# Fitting a nanobody to a Catalimonadaceae response regulator

A phenylalanine projects from a helix of this Catalimonadaceae response regulator, linking two kinds of binding surface. On one side, a strand offers its backbone for hydrogen bonding. On the other, the helix presents a row of isoleucines.

Target sequence: MHQVNILLVDDHQIIRDGIKLMLQSCDFINIAEEASNVTEALQVLERSSDIGMVISDISLPREDGFELLRAVKKNYDDVRFLFLSMYIEEQYALQAVEHGADGYLPKDVSVNALIGAIKTIREGDICYDKKISDLIIKAFINKNIRRYGIGESSRSLTKREKEILAQVIDGVSNANIAEKLDISVRTVENHRANILRKVGVKNTAELVRYTLQHDVLN

Starting nanobody: QVQLQESGGGLVQAGGSLRLSCAASGNISSIAIMGWYRQAPGKERELVASIIRDGTTAYADSVKGRFTISRDNAKNTVYLQMNSLKPEDTAVYYCAAITVEYVDGLVILRRNYDYWGQGTQVTVSS

Modelled complex:
């Protein structure tokens, strides 16, 4: 199992230290970086290409954690995002789903549940507190409608999508792309599917031809 | 594992009606969301309608008011009643499902539809 490098974001050092202590016995988890606000977190992500997951509080100085979530998903769309918050609030759960968070858990979650959630999210699935499961399922329906058939979606490629596209046109396999970028093969597959949809082609051969005719990487 | 079997497709004149069925089998207790998608030749697959366990539904704008999704829990079957059909509704219609798992006080939800039927052709002639 690949090690997951985590950026831990909370404005209280004692909270960050407590989470690090909870996770210290888990071999596949590495708290690689810490930040106390959105600006610091984004600076870490810019300089550290091996961060695979952000664990963040919702309450951050001057900006909330949703500002961070939106920036991460816009600029680092294969970085997983887990909210860890003092309370589970329905309006925050809805916003978390809307903006693409991979999970939202209370800070008093057990060590085993937190480790399990990190593992699940690393593998590409969504993990939320059970108390809000019906709400999350309903929110996911609404998001599926926007993704597959109702709304205007961005057709521009994200930074990570451009990195993956560059490897695809060089003929690199999904397994090698995943290894190079330190992400799961499933994550690579999801990015390729999104690239195909955004570009409007149905297979890799058409994608390569389109890319050679149009300068989508720059 | 979940298996999905569509039925009810066919050829119909514009203005007509069809009813599609999707029977689910296997680990059906894990199914949280079922939906209908369609794909016309040369087009992206698009969501038509979806339904969750408690009966809440959602529809694409292009079919709202004409199509109705419903569920028979006793038969583990989801239906798509298609009325006032137009030639633009011509497509292969797929049933799909999203599963949920509960572990250690958490809910785990698949990010994408993991289970699809084989599709059923609907052709609407002018």
């Amino acid at each position: 199992m690949h090690q997951v490098n985590i950026l831990l974001v909370d404005d209280h050092q004692i909270i960050r230290d407590g989470i690090k202590l909870m996770l210290q016995s888990c071999d596949f988890i590495n708290i690689a970086e810490e930040a106390s606000n959105v600006t610091e977190a984004l600076q870490v992500l810019e300089r550290s290409s091996d961060i695979g997951m952000v664990i963040s509080d919702i309450s951050l100085p001057r900006e909330d954690g949703f500002e961070l979530l939106r920036a991460v998903k816009k600029n680092y769309d294969d970085v997983r995002f887990l909210f860890l918050s003092m309370y589970i609030e329905e309006q925050y759960a809805l916003q978390a789903v809307e903006h693409g968070a991979d999970g939202y858990l209370p800070k008093d979650v057990s060590v085993n549940a937190l480790i399990g959630a990190i593992k699940t999210i690393r593998e590409g699935d969504i993990c939320y507190d059970k108390k809000i499961s019906d709400l999350i399922i309903k929110a996911f329906i609404n998001k599926n409608i926007r993704r597959y058939g109702i709304g205007e979606s961005s057709r521009s490629l994200t930074k990570r999508e451009k990195e993956i596209l560059a490897q695809v046109i060089d003929g690199v396999s999904n397994a090698n792309i995943a290894e190079k970028l330190d992400i799961s093969v499933r994550t690579v597959e999801n990015h390729r599917a999104n690239i195909l949809r955004k570009v409007g082609v149905k297979n890799t051969a058409e994608l390569v031809r389109y890319t050679l005719q149009h300068d989508v990487l720059n | 594992q979940v298996q999905l079997q569509e039925s009810g497709g066919g050829l119909v004149q514009a203005g007509g009606s069809l009813r599609l069925s999707c029977a689910a089998s296997g680990n059906i207790s894990s199914i949280a969301i079922m939906g209908w998608y369609r794909q016309a030749p040369g087009k992206e697959r698009e969501l038509v309608a979806s339904i969750i366990r408690d009966g809440t539904t959602a529809y694409a704008d292009s079919v709202k008011g004409r199509f109705t999704i419903s569920r028979d829990n006793a038969k583990n079957t989801v239906y798509l009643q298609m009325n006032s059909l137009k030639p633009e509704d011509t497509a292969v219609y797929y049933c799909a499902a999203i599963t949920v798992e509960y572990v250690d006080g958490l809910v785990i939800l698949r990010r994408n539809y993991d289970y699809w039927g084989q599709g059923t052709q609907v052709t609407v002639s002018s």

Every complex here was modeled, and every outcome is a prediction rather than a measurement. Numbering runs sequentially along each chain, not by an antibody scheme.

In the starting model, binder I98 and L109 lay against that phenylalanine, F140. The nanobody's CDR3 loop formed backbone hydrogen bonds with target I126, Y128 and K130, while CDR1, CDR2 and framework residues covered target I137, I141 and I145.

## Candidate 1: G105Y

G105Y in CDR3 scored below the starting design. The glycine had bonded backbone to backbone with target K130, and the tyrosine variant could not be placed reliably. This spot may need glycine's small size or unusual backbone freedom.

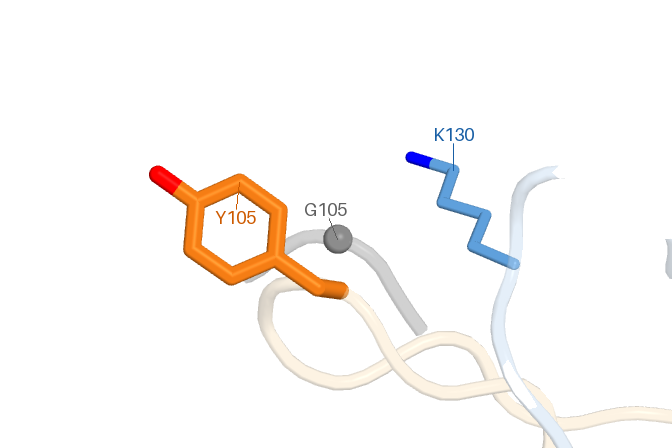
G105Y beside target K130, with the old residue in gray, the new one in orange and target residues in blue. Dashes in these pictures mark polar contacts in a single prediction; the discussion ignores those that don't recur across predictions.

## Candidate 2: R53G

R53G in CDR2 left predicted binding about the same and was not kept. Neither residue engaged the target consistently, so the arginine apparently contributed little.

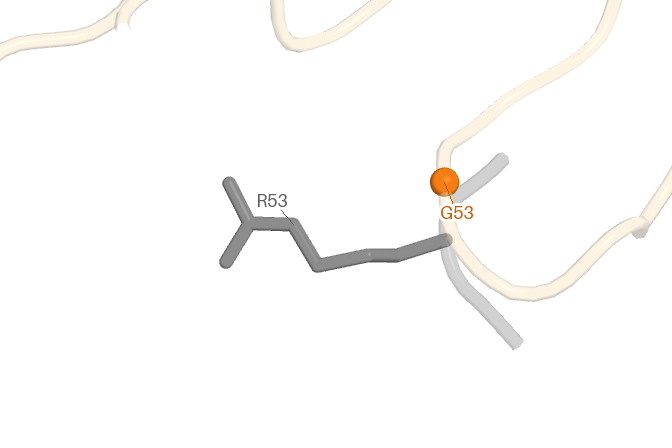
R53G, with no target residue close enough to draw.

## Candidate 3: Y102L

Y102L in CDR3 was predicted to weaken binding. The tyrosine had rested against target K130, whereas leucine left the binding arrangement uncertain. A flat ring may cover lysine's long hydrocarbon stem better than a branched side chain does.

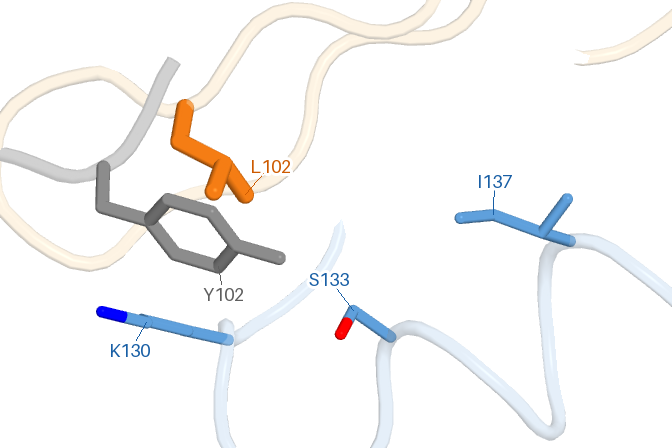
Y102L near target K130, S133 and I137.

## Candidate 4: A32Y

A32Y in CDR1 scored about level with the starting design and was set aside. Alanine had only grazed target I137, while tyrosine reached both I137 and I141. However, the binder shifted, and its I33 lost those same partners. With other contacts also gained and lost, the result looked like an even trade.

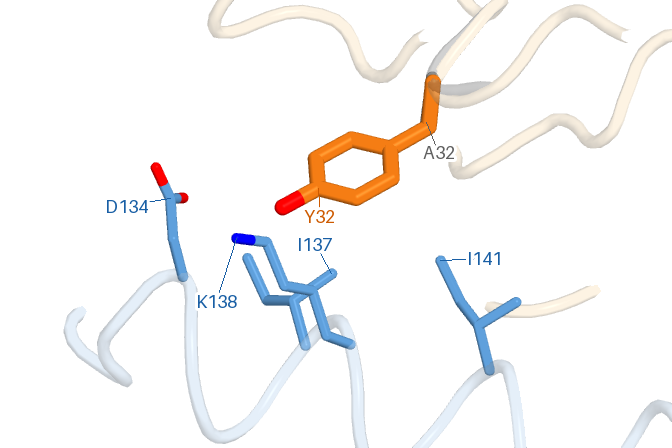
A32Y near target D134, I137, K138 and I141, with the old binder overlaid on the new pose.

## Candidate 5: S50I

S50I in CDR2 was inferior by the score. Serine had just brushed target I141, and the variant yielded no dependable model of the complex. Although the neighborhood is hydrophobic, there may be too little room for isoleucine.

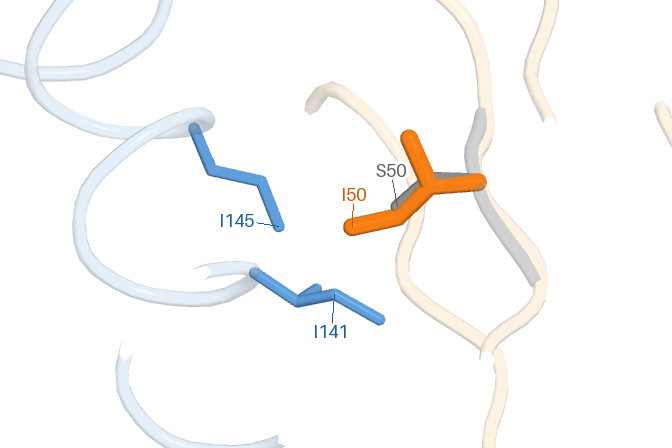
S50I near target I141 and I145, with the variant overlaid on the earlier pose.

## Candidate 6: I98D and Y102L

Together, I98D and Y102L in CDR3 were predicted to impair binding severely. The original residues had contacted target F140 and K130, respectively, and the variant's placement was unreliable. Y102L alone had cost less, suggesting an added penalty for putting charged aspartate beside a nonpolar ring.

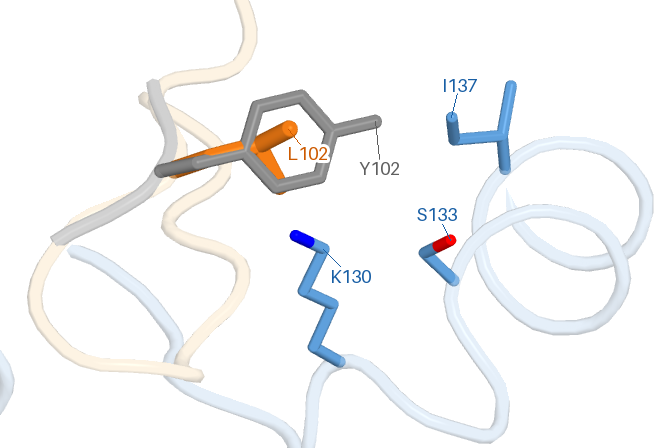
Y102L, one of the paired substitutions, near target K130, S133 and I137.

## Candidate 7: V107L

V107L in CDR3 was predicted to strengthen binding, making it the best design so far. The backbone hydrogen bond to target Y128 survived, while the side chain moved from touching Y128 and S133 to touching S133 and I136. Leucine's extra reach probably let it meet that hydrophobic isoleucine. In the framework, binder Q39 gained a hydrogen bond to target G200, and binder L47 met target N144 and Y148.

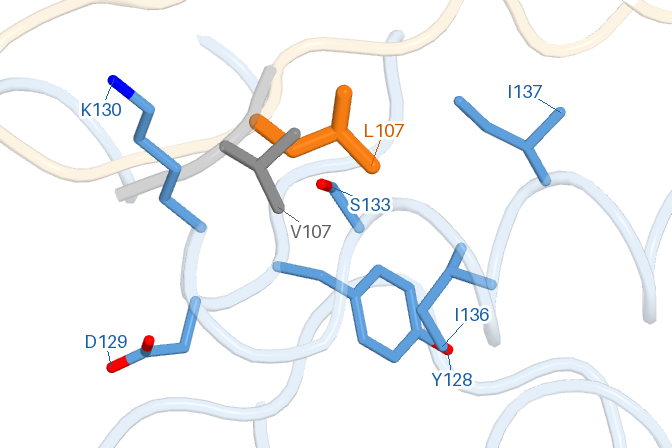
V107L among target Y128, K130, S133 and I136.

## Candidate 8: M34T

M34T in CDR1 scored far below the V107L design. Neither residue had a stable partner on the target, and the loss of binder A58's contact with target I141 hardly explains so large a drop. This position usually points into a nanobody's core, so threonine may have undermined the support beneath the loops.

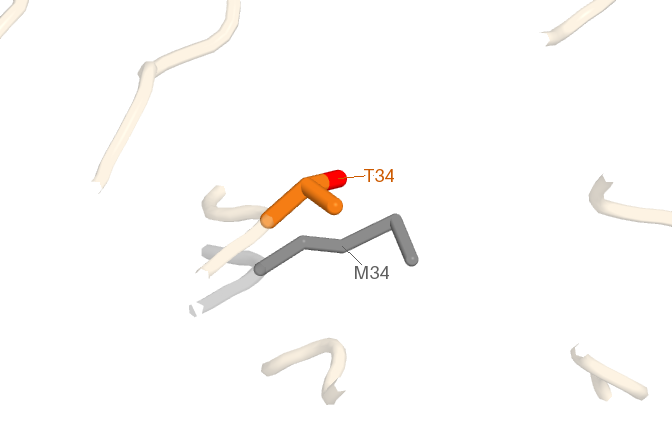
M34T, with no target residue within drawing range.

## Candidate 9: I52T

I52T in CDR2 was predicted to improve binding and was carried forward with V107L. Threonine kept isoleucine's contacts with target I137 and I141 but gave up K138. The smaller side chain may have let the binder settle differently: its L47 gained a backbone hydrogen bond with target Y148, its A60 met target I145, and its L107 leaned on target Y128. The bond from binder Q39 disappeared.

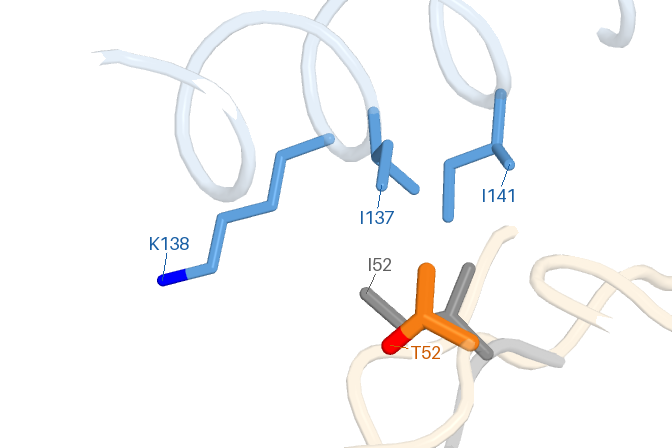
I52T beside target I137, K138 and I141.

## Candidate 10: D114N

D114N in CDR3 made no clear difference to the score and was not adopted. Neither aspartate nor its neutral counterpart held a target contact, although binder E44 newly touched target G151.

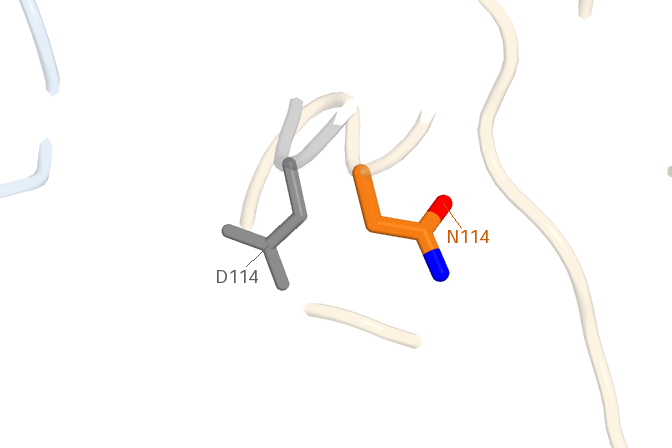
D114N, with no target residue near enough to show.

## Candidate 11: Y102W

Y102W was predicted to diminish binding. Tryptophan touched target K130 and S133, as tyrosine did in the best design so far, but binder L107 lost its packing against target Y128. With leucine also falling short, position 102 seemed to favor a ring of tyrosine's size, or perhaps its hydroxyl.

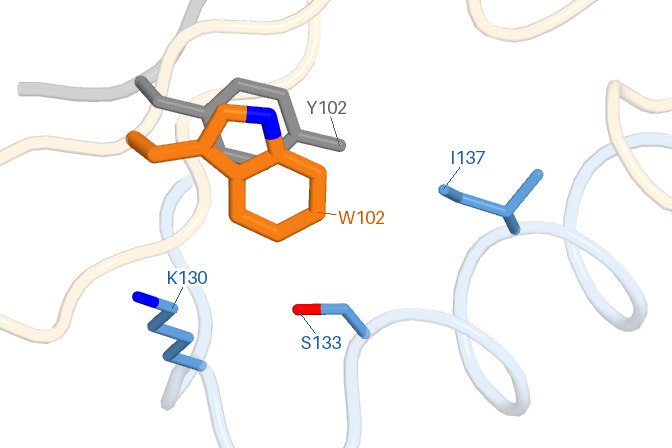
Y102W near target K130, S133 and I137.

## Candidate 12: V103P and D114N

The CDR3 pair V103P and D114N was superior by the score, and both joined the best design so far. Neither position engaged the target steadily, before or after. The changes elsewhere do not explain the gain: binder R111 approached the like-charged target R147, and binder L106 lost target A117. Since D114N alone had been neutral, proline probably mattered, by itself or with N114, perhaps by stiffening the loop.

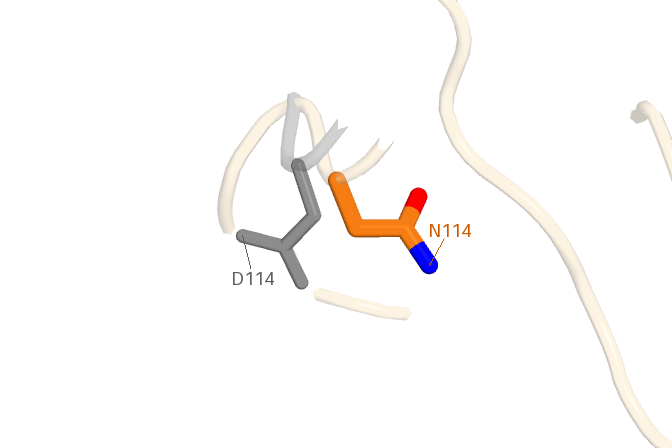
D114N, one of the paired substitutions, with no target residue close enough to draw.

## Candidate 13: L107F

L107F scored below the best design so far. Phenylalanine retained leucine's contacts and added target I137, but binder D104 lost target A113, and binder R111 lost a backbone hydrogen bond to target D125. The ring may have nudged the loop out of place, making leucine the best fit between shorter valine and bulkier phenylalanine.

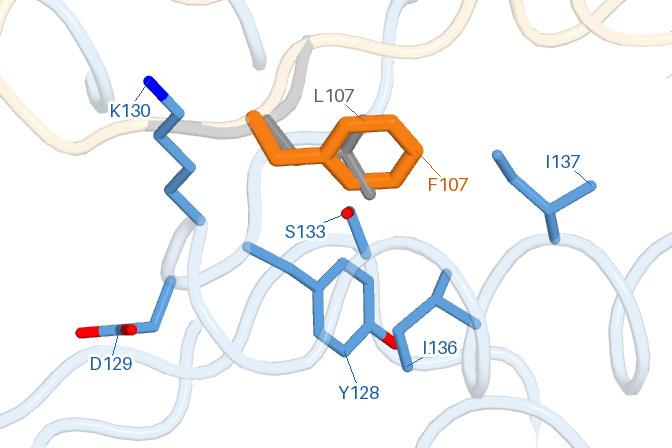
L107F among target Y128, S133, I136 and I137.

## Candidate 14: I98W and R110L

Combining I98W and R110L in CDR3 was predicted to weaken binding greatly. Tryptophan kept target F140 and added N144, while leucine touched target D125 but could not replace arginine's salt bridge to it. Binder I33 also lost target F140, and binder L47 lost its backbone bond with target Y148. Bulk, lost charge or both could be responsible, as neither substitution was tested alone.

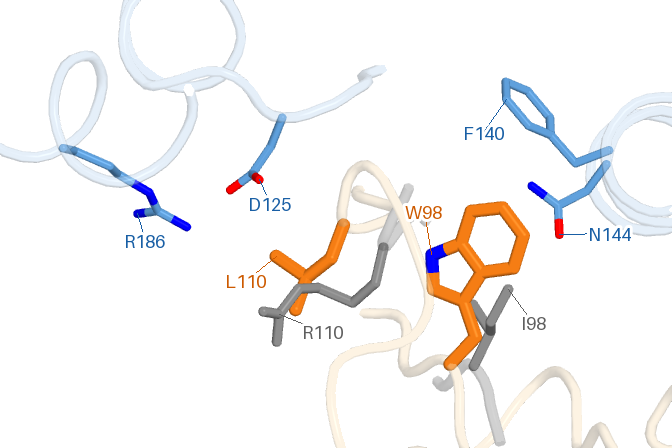
R110L and I98W with target D125, F140, N144 and R186.

## Candidate 15: I98R

I98R was predicted to impair binding. Where isoleucine had sat against target F140, arginine only skimmed I126, F140 and N144. Binder I33 again lost F140, and binder L47 came away from target Y148. As the aspartate and tryptophan candidates had hinted, this site seemed to suit a compact nonpolar residue.

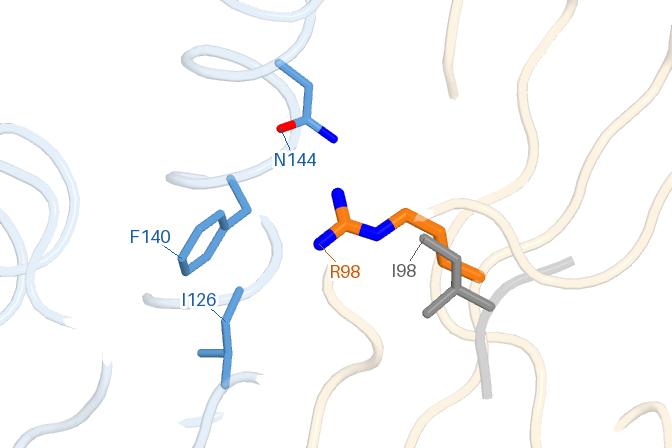
I98R near target I126, F140 and N144.

## Candidate 16: Y113F

Y113F in CDR3 scored on a par with the best design so far and was not retained. Either ring made only glancing contact with target N144, so the hydroxyl appeared dispensable.

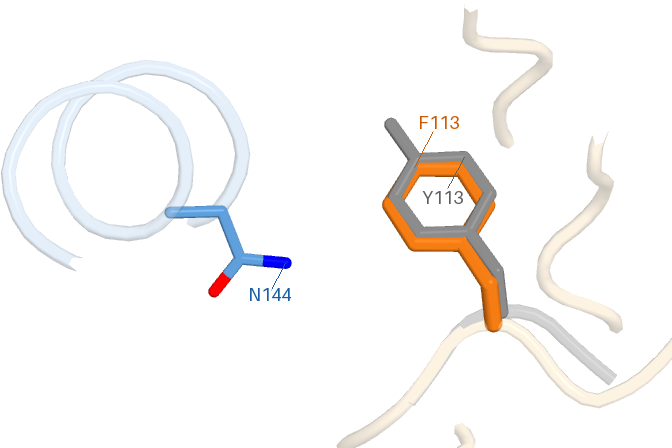
Y113F beside target N144.

## Candidate 17: R110K

R110K left predicted binding essentially unchanged, and arginine stayed. Lysine preserved the salt bridge with target D125, suggesting that either positive side chain can serve.

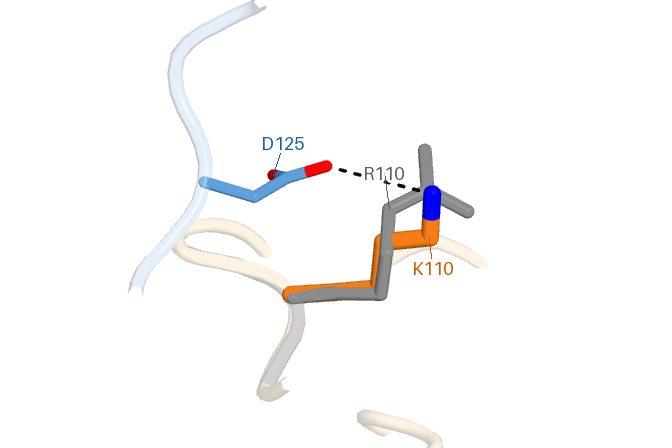
R110K beside target D125.

## The final design

The best design overall carried I52T, V103P, V107L and D114N. It scored far above the starting nanobody, and its interface was modeled with confidence.

Final sequence: QVQLQESGGGLVQAGGSLRLSCAASGNISSIAIMGWYRQAPGKERELVASITRDGTTAYADSVKGRFTISRDNAKNTVYLQMNSLKPEDTAVYYCAAITVEYPDGLLILRRNYNYWGQGTQVTVSS

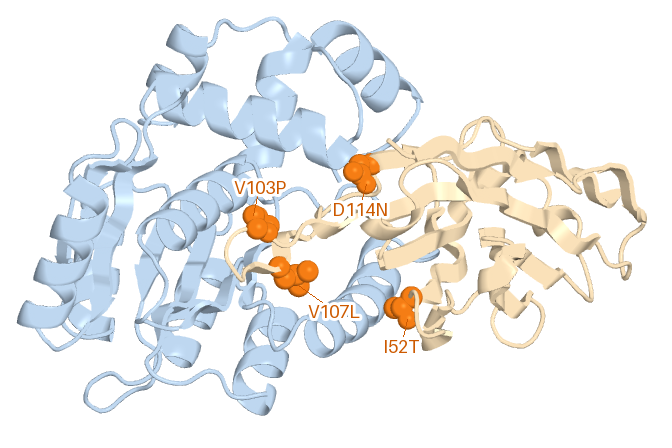
The whole final complex, with the target in pale blue, the binder in pale orange and the substituted side chains as orange spheres.

## What this target wants

The predictions favor a CDR3 that follows the target's strand, with binder G105, L107 and L109 bonding to the backbone of target K130, Y128 and I126. Among the residues tried, they prefer glycine at 105, leucine at 107 and tyrosine at 102, with proline at 103 probably helping. Target F140 is covered by medium-sized hydrophobic side chains: binder I33, I98 and L109.

Along the helix, the models favor small residues, with binder T52, A58 and A60 lying over target I137, I141 and I145, and framework L47 bonding to target Y148. Opposite charges complete the interface, pairing binder D54, R110, R111 and E44 with target K138, D125, D102 and R155, respectively.

The predictions argue against charge at binder position 98, extra bulk at 50, 102 or 105, an aromatic ring at 107, and threonine in place of M34. They favor side chains that fit while leaving the backbone hydrogen bonds intact over larger ones that simply touch more of the target.